# Mutating a nanobody against an SKP1-like protein

The target is an SKP1-like protein from Thalictroideae.

Target sequence: MVEKKFLTLRTSDGETFKVEEDVILQSETIKQLVEDGCGDGQIPLANVTGNILTMVIEYCKYHLGNKKLGEEIKDWDDKFIDVDQKIIFDVILAANYMNIKGLLDLACVKISKMISGKPVPEIRKILGIEIHGFSEEEEEENRRWNLWAYED

Starting nanobody: QVQLVESGGGLVQAGDSLRLSCAASGRSVSRYDMGWFRQALGKEREFVAVIKRYIGRTYYTDSVKGRFTISRDNAKNTVYLQMNSLKPEDTAVYYCARSDEVLSGFEMSESEVSYWGQGTQVTVSS

Predicted complex (target, then binder):
Amino acid sequence: MVEKKFLTLRTSDGETFKVEEDVILQSETIKQLVEDGCGDGQIPLANVTGNILTMVIEYCKYHLGNKKLGEEIKDWDDKFIDVDQKIIFDVILAANYMNIKGLLDLACVKISKMISGKPVPEIRKILGIEIHGFSEEEEEENRRWNLWAYED
Amino acid sequence: QVQLVESGGGLVQAGDSLRLSCAASGRSVSRYDMGWFRQALGKEREFVAVIKRYIGRTYYTDSVKGRFTISRDNAKNTVYLQMNSLKPEDTAVYYCARSDEVLSGFEMSESEVSYWGQGTQVTVSS
């Protein structure tokens, strides 16, 4: 166990990453593939782009070490996840796909903090939910029905 | 092979601004972690700033936060260091650096650097 082992990951946008095995085995998905003997060659990550896999590897590299103080880890995590909400959603998807619980929890907590105490229209914008609960056609029909109901 | 060519250094007065450029050959700078280091006379080379690959998150050593800004122009394959409110203690040779490996932290260490530029002198007089 003196020499480092590497795995090769291929992202959905065609980037290839050579990463130390112990770093990426924090992914339970990758761990299972390696235990099943499927770690030779390139491991395709169908739903993870290179920009997001870079962040995944950064997270895993930092968290591989065990001698950090809990407060230091929290400060690092807060700085690490201080990115645009679109990136945070992509990190959530990647962490869920790769089954990296710590990263998933971190990204979900960040979204929770971003929406905390905000009015509903702003929360919808942050989460990418459509402003209306109905399609344009459904809203138009409701308006016509309401107008018709109130006329004499 | 890979070449990093710094420019924009010079002699300026305290309080002035300078912009350093690092022109890179080869693949886009957006695919690598790109940084600036500096070395004052008689001192060890120290990390100044980094712009991370793809998304472009930026990190700075404490002594330059709020005064220096790292950026890149992917079309020109160039990384910049905008240095505002310059101080005599900023006097150093400034080096562009590229790391091919994903960094283990926010800052770039010398051991993670794959390629160095030749350096450009910045001198800030009082």

Every structure and every effect on binding here is a model's prediction, presumably reasonable but never measured.

## Step 1: S104Y

S104Y produces tighter predicted binding. In the binder's CDR3 loop, Ser104 touches only the target's Lys61. Tyrosine also lies against Glu58 and Tyr62 on the same helix and makes a backbone hydrogen bond to the target's Trp76. The broader coverage probably explains the gain, and the mutation is kept.

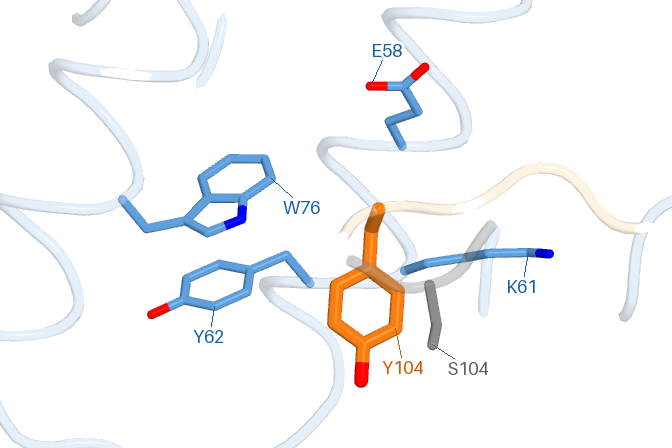
S104Y, with the old side chain in gray, the new one in orange, and target residues Glu58, Lys61, Tyr62 and Trp76 in blue. These views use one predicted model apiece and draw its polar contacts as dashes; the text counts only contacts that most of the models share.

## Step 2: D33A

Per the model, D33A probably lowers affinity a great deal. Neither aspartate nor alanine at this CDR1 position keeps in contact with the target. Elsewhere some contacts form and others break, including those of binder Ile55 with target Asn51 and Ile87. The effect looks indirect, and the contacts do not explain its size. Asp33 stays.

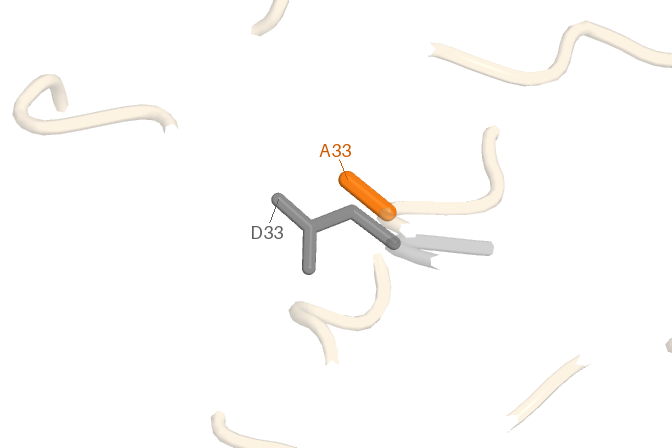
D33A, with no target residue near enough to draw.

## Step 3: L103M/F106R

The pair under evaluation is L103M/F106R, and the result is predicted to bind far more loosely than the best design so far. In CDR3, methionine only grazes the target's Glu58, as leucine does. Binder Phe106 nestles against target Trp76, Lys79 and Phe80, whereas arginine merely brushes the first two. Putting a positive charge at this aromatic patch, beside a lysine, is a plausible cause, but the two mutations are not separated here. Both are dropped.

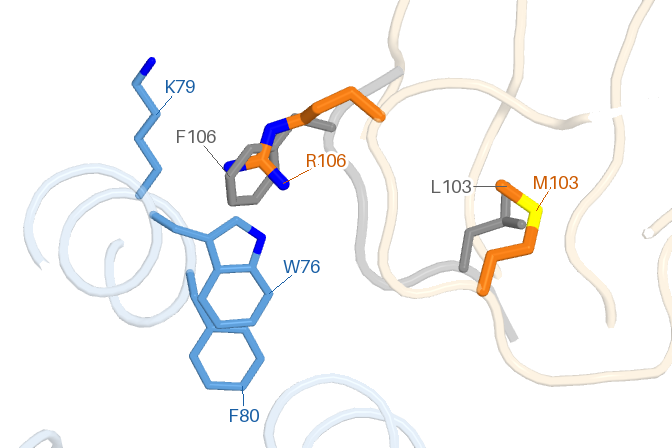
L103M/F106R, with target residues Trp76, Lys79 and Phe80.

## Step 4: Y54E

Against the target, the Y54E form is predicted to perform far worse than the best design so far. Tyr54, in the binder's CDR2, rests on the target's Asn51. With glutamate there, the model cannot place the nanobody reliably, so there are no new contacts to interpret. A charged side chain may be a poor substitute for the ring's broad surface. Tyr54 stays.

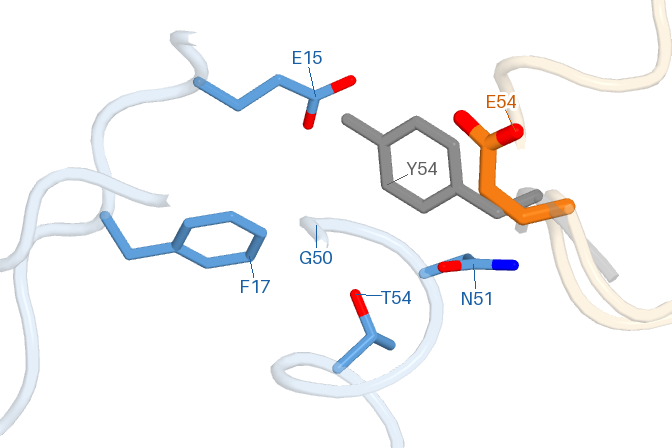
Y54E, with target residues Glu15, Phe17, Gly50, Asn51 and Thr54.

## Step 5: Y104K

What Y104K produces is weaker predicted binding. Lysine only skims target Glu58, Lys61 and Tyr62, where tyrosine sits snugly, and the backbone hydrogen bond to target Trp76 is gone. A flexible chain seems to cover this surface less well, and no salt bridge with Glu58 forms to compensate. The binder keeps Tyr104.

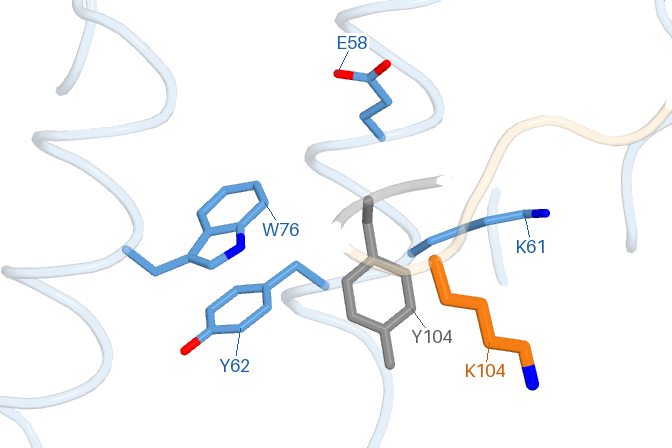
Y104K, with target residues Glu58, Lys61, Tyr62 and Trp76.

## Step 6: F106G

According to the model, F106G probably cuts affinity sharply. Glycine has no side chain to replace the ring's packing against target Trp76, Lys79 and Phe80, and it makes no lasting contact. As a lone mutation, this gives more direct evidence than step 3 that the binder's Phe106 matters, likely by covering the two aromatic residues. It is retained.

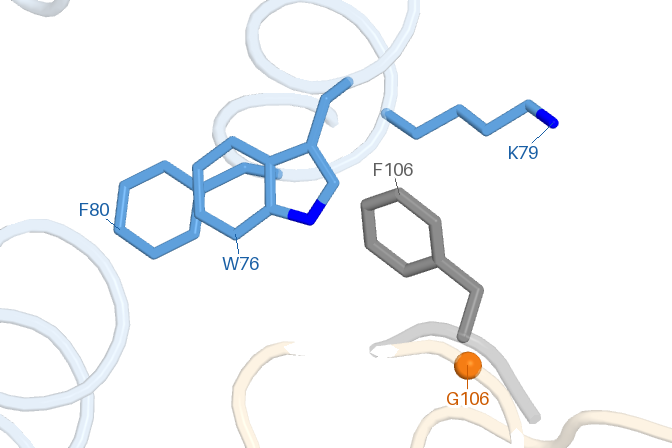
F106G, with target residues Trp76, Lys79 and Phe80.

## Step 7: I55V/V102W

Next comes I55V/V102W, giving a far looser predicted binder than the best design so far. In CDR2, Ile55 contacts target Asn51, Met55 and Ile87. In CDR3, Val102 sits against target Ile57 and makes a backbone hydrogen bond to Lys61. The double mutant has no dependable placement on the target. Tryptophan may be too bulky for valine's spot, though shortening Ile55 could also contribute. Neither is kept.

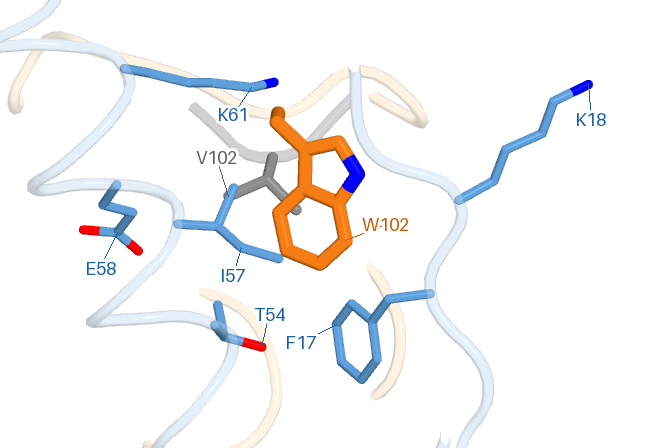
V102W laid onto the earlier design's pose, with target residues Phe17, Lys18, Thr54, Ile57, Glu58 and Lys61.

## Step 8: Y59R

The Y59R form fares far worse in the model than the best design so far. Tyr59 in CDR2 leans on the target's Lys79, and arginine replaces that packing with a positive charge close to another. Repulsion is a likely reason for the loss, and Tyr59 stays.

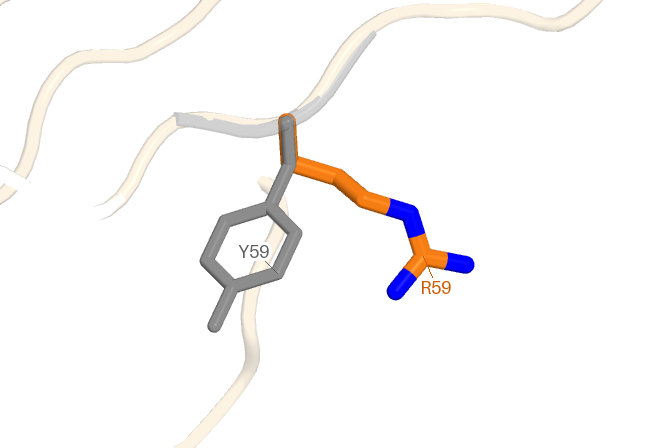
Y59R, with the old binder laid onto the new pose and no target residue close enough to draw.

## Step 9: Y104F

Y104F yields much weaker computed binding. Phenylalanine preserves the packing against target Lys61 and Tyr62 and the backbone hydrogen bond to Trp76, but loses Glu58. The only chemical difference is tyrosine's hydroxyl, so that polar tip appears important, although one lost contact hardly explains a penalty greater than lysine's. The binder's Tyr104 remains.

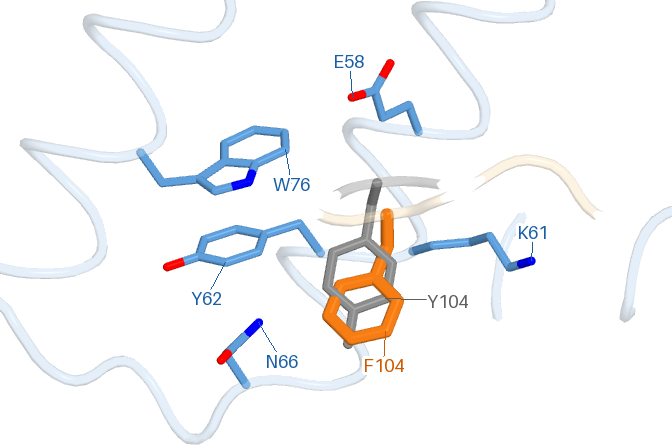
Y104F, with target residues Glu58, Lys61, Tyr62, Asn66 and Trp76.

## Step 10: I55T

The model suggests that I55T greatly lowers affinity. Isoleucine touches target Asn51, Met55 and Ile87, while the smaller, more polar threonine touches Met55 and Val83. The whole nanobody shifts, breaking the salt bridges from binder Arg31 to target Glu15 and from binder Glu101 to target Lys61. That displacement may cost more than the local change does. The mutation is discarded.

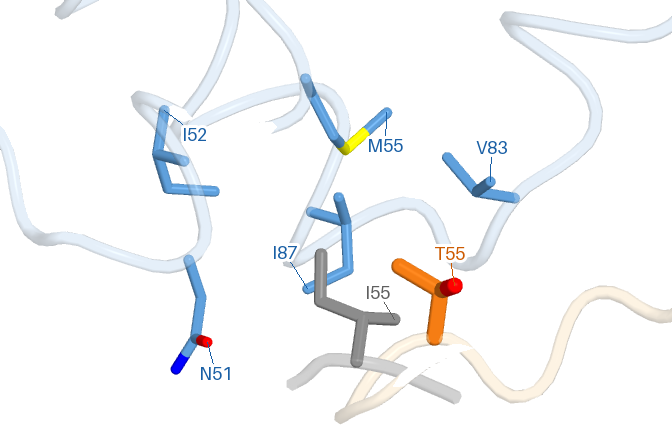
I55T, with target residues Asn51, Ile52, Met55, Val83 and Ile87.

## Step 11: Y104E

With Y104E under evaluation, the nanobody is expected to bind more loosely than the best design so far. Of tyrosine's contacts, glutamate retains only the one with target Lys61. Binder Arg57 also loses its salt bridge to target Glu58. An acid might suit Lys61, but probably sits poorly near Glu58. Tyr104 stays in the binder.

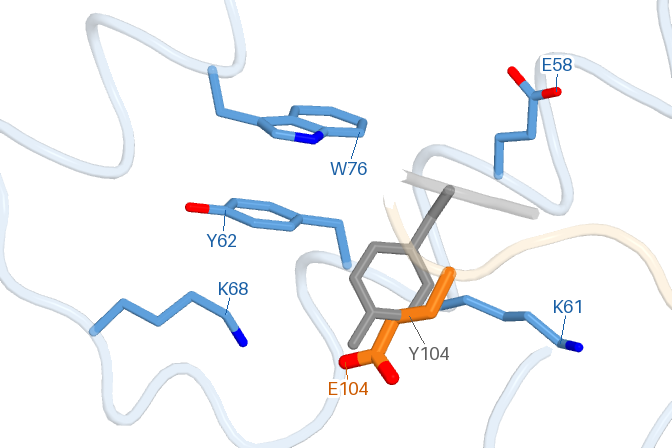
Y104E, with target residues Glu58, Lys61, Tyr62, Lys68 and Trp76.

## Step 12: V102Y

Against the target, the V102Y form is modelled as far worse than the best design so far. Valine fits against target Ile57 with a backbone hydrogen bond to Lys61, but with tyrosine the model finds no convincing binding arrangement. This echoes step 7 and suggests there is little room for a large ring. The binder keeps Val102.

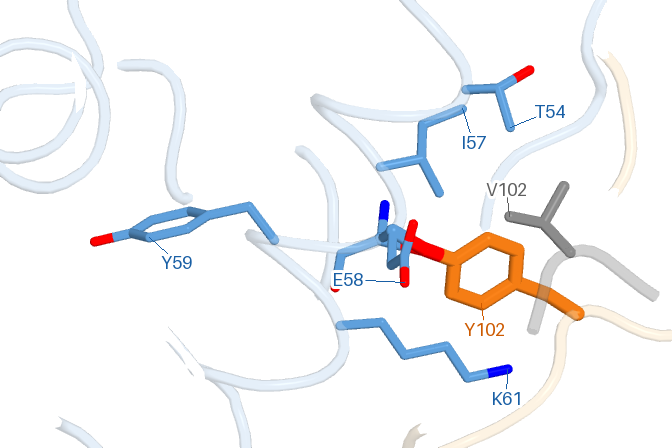
V102Y, with target residues Thr54, Ile57, Glu58, Tyr59 and Lys61.

## Step 13: R53D

What R53D brings is much weaker predicted binding. Arg53 in CDR2 lies against the target's Thr54, which the short aspartate hardly reaches. Other contacts go too, including the salt bridge from binder Glu101 to target Lys61. Lost reach and reversed charge could both be responsible. Arg53 stays.

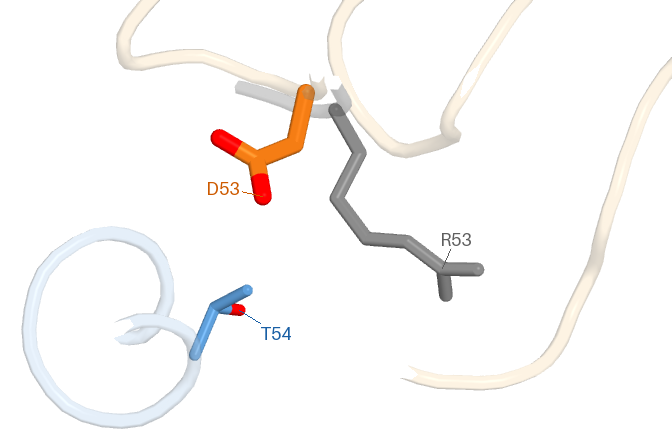
R53D, with target residue Thr54.

## Step 14: Y54L/R57Q

Per the model, Y54L/R57Q probably reduces affinity steeply. These CDR2 mutations remove both the ring that rests on target Asn51 and the arginine that lies along target Met55 and Val83 and pairs with Glu58. Neutral glutamine cannot form that salt bridge, but the variant's position on the target is too uncertain to interpret, and neither mutation can be blamed alone. Both are dropped.

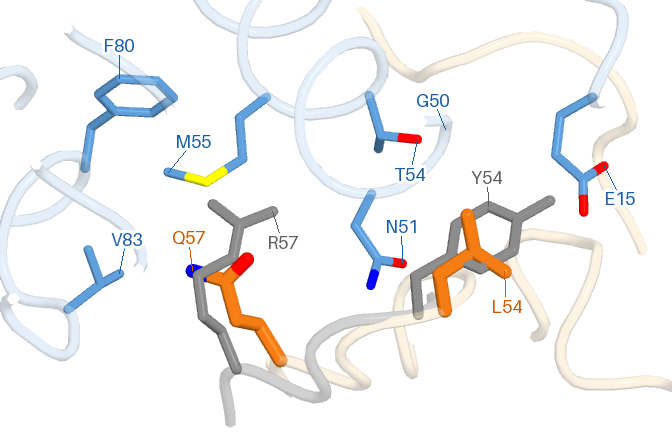
Y54L/R57Q, with target residues including Asn51, Met55 and Val83.

## Step 15: L103F

The mutation evaluated here is L103F, and the result is a tighter predicted binder than the best design so far. Phenylalanine, like leucine, only grazes the target's Glu58, while the binder's neighboring Val102 gains packing against target Thr54. The ring may help position CDR3, as its own contacts do not explain the gain. L103F is carried forward alongside S104Y.

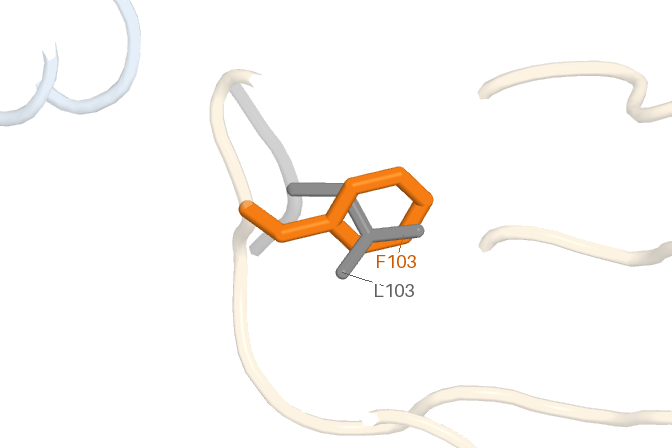
L103F, with no target residue near enough to draw.

## Step 16: D33A/I55G

The D33A/I55G form is predicted to perform better than the best design so far. Binder position 33 still has no lasting target contact. Gly55 gives up isoleucine's packing against target Asn51, Met55 and Ile87, and only brushes Val83 and Ile87. Binder Arg53, however, gains a salt bridge to target Glu15, packing against Gly50 and a hydrogen bond to Asn51.

Glycine's small size and flexibility may let CDR2 settle differently. Yet I55G is not tested alone, and D33A alone did badly in an earlier design, so the credit belongs to the pair. Both are kept.

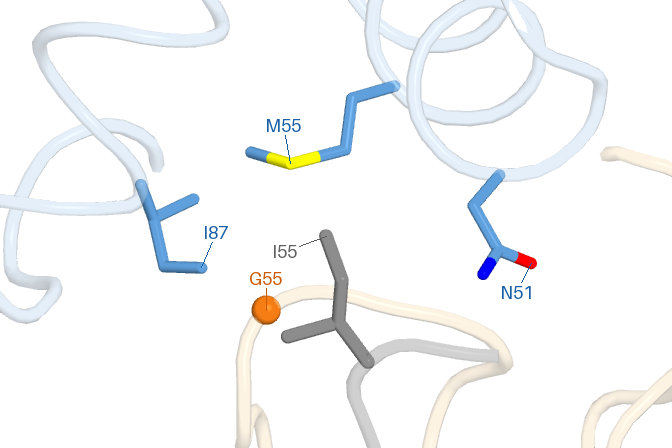
I55G, with target residues Asn51, Met55 and Ile87.

## Step 17: F103M

F103M leads to weaker predicted binding. Phenylalanine just reaches target Glu58, and methionine makes only glancing contact with Glu58 and Lys61. Elsewhere, binder Tyr104 loses packing against target Glu58 and Trp76, and binder Arg53 against target Gly50. This again suggests that position 103 acts through other residues. Phe103 stays.

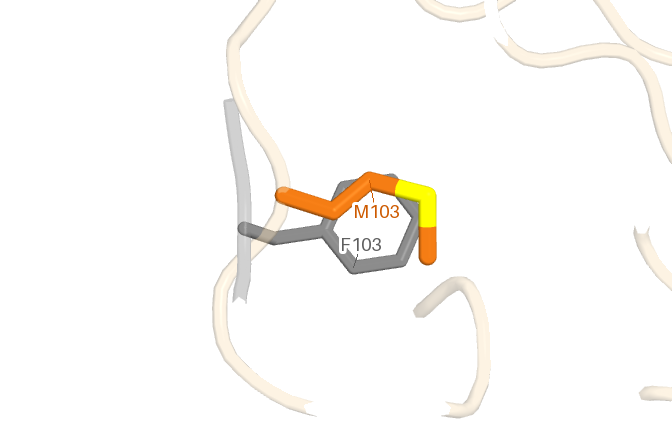
F103M, with no target residue close enough to draw.

## The best design

The overall best is the design from step 16, D33A/I55G/L103F/S104Y. It is predicted to bind far better than the starting nanobody, and the model is confident in its interface.

Final sequence: QVQLVESGGGLVQAGDSLRLSCAASGRSVSRYAMGWFRQALGKEREFVAVIKRYGGRTYYTDSVKGRFTISRDNAKNTVYLQMNSLKPEDTAVYYCARSDEVFYGFEMSESEVSYWGQGTQVTVSS

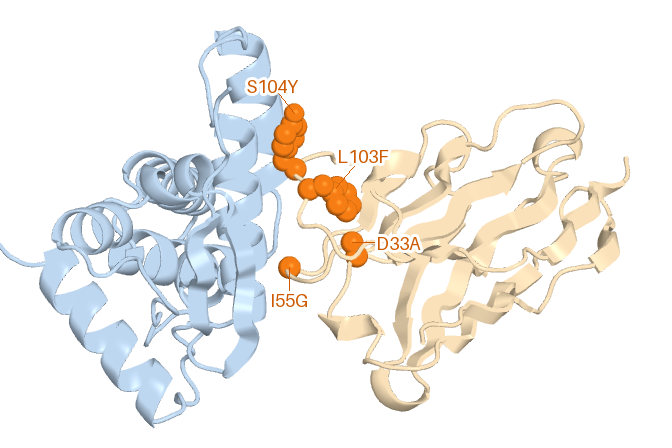
The whole final complex, with the target in pale blue, the binder in pale orange and the side chains that differ from the start as orange spheres.

## What this target wants from a binder

In CDR3, the predictions favor a compact valine at 102, against target Thr54, Ile57 and Glu58. They favor tyrosine at 104, hydroxyl included, across target Glu58, Lys61, Tyr62 and Trp76, and phenylalanine at 106 on target Trp76, Lys79 and Phe80. Phenylalanine also does best of the residues tried at 103, apparently indirectly.

In CDR1 and CDR2, the favored design meets the target's acids with positive charges: binder Arg31 and Arg53 pair with Glu15, and binder Lys52 and Arg57 with Glu58. Tyrosines supply packing, with binder Tyr59 on target Lys79. Binder Tyr54 ends up hydrogen bonded to target Asp90 and resting on Asn51, Ile52, Met55 and Ile87, much of the surface that Ile55 originally covers.

The predictions argue against large rings at binder position 102, acids at 53 or 54, a positive charge at 59, and giving up Tyr104 or Phe106. They also disfavor threonine at 55 and D33A by itself, although Ala33 and Gly55 are favored together in a design carrying Phe103.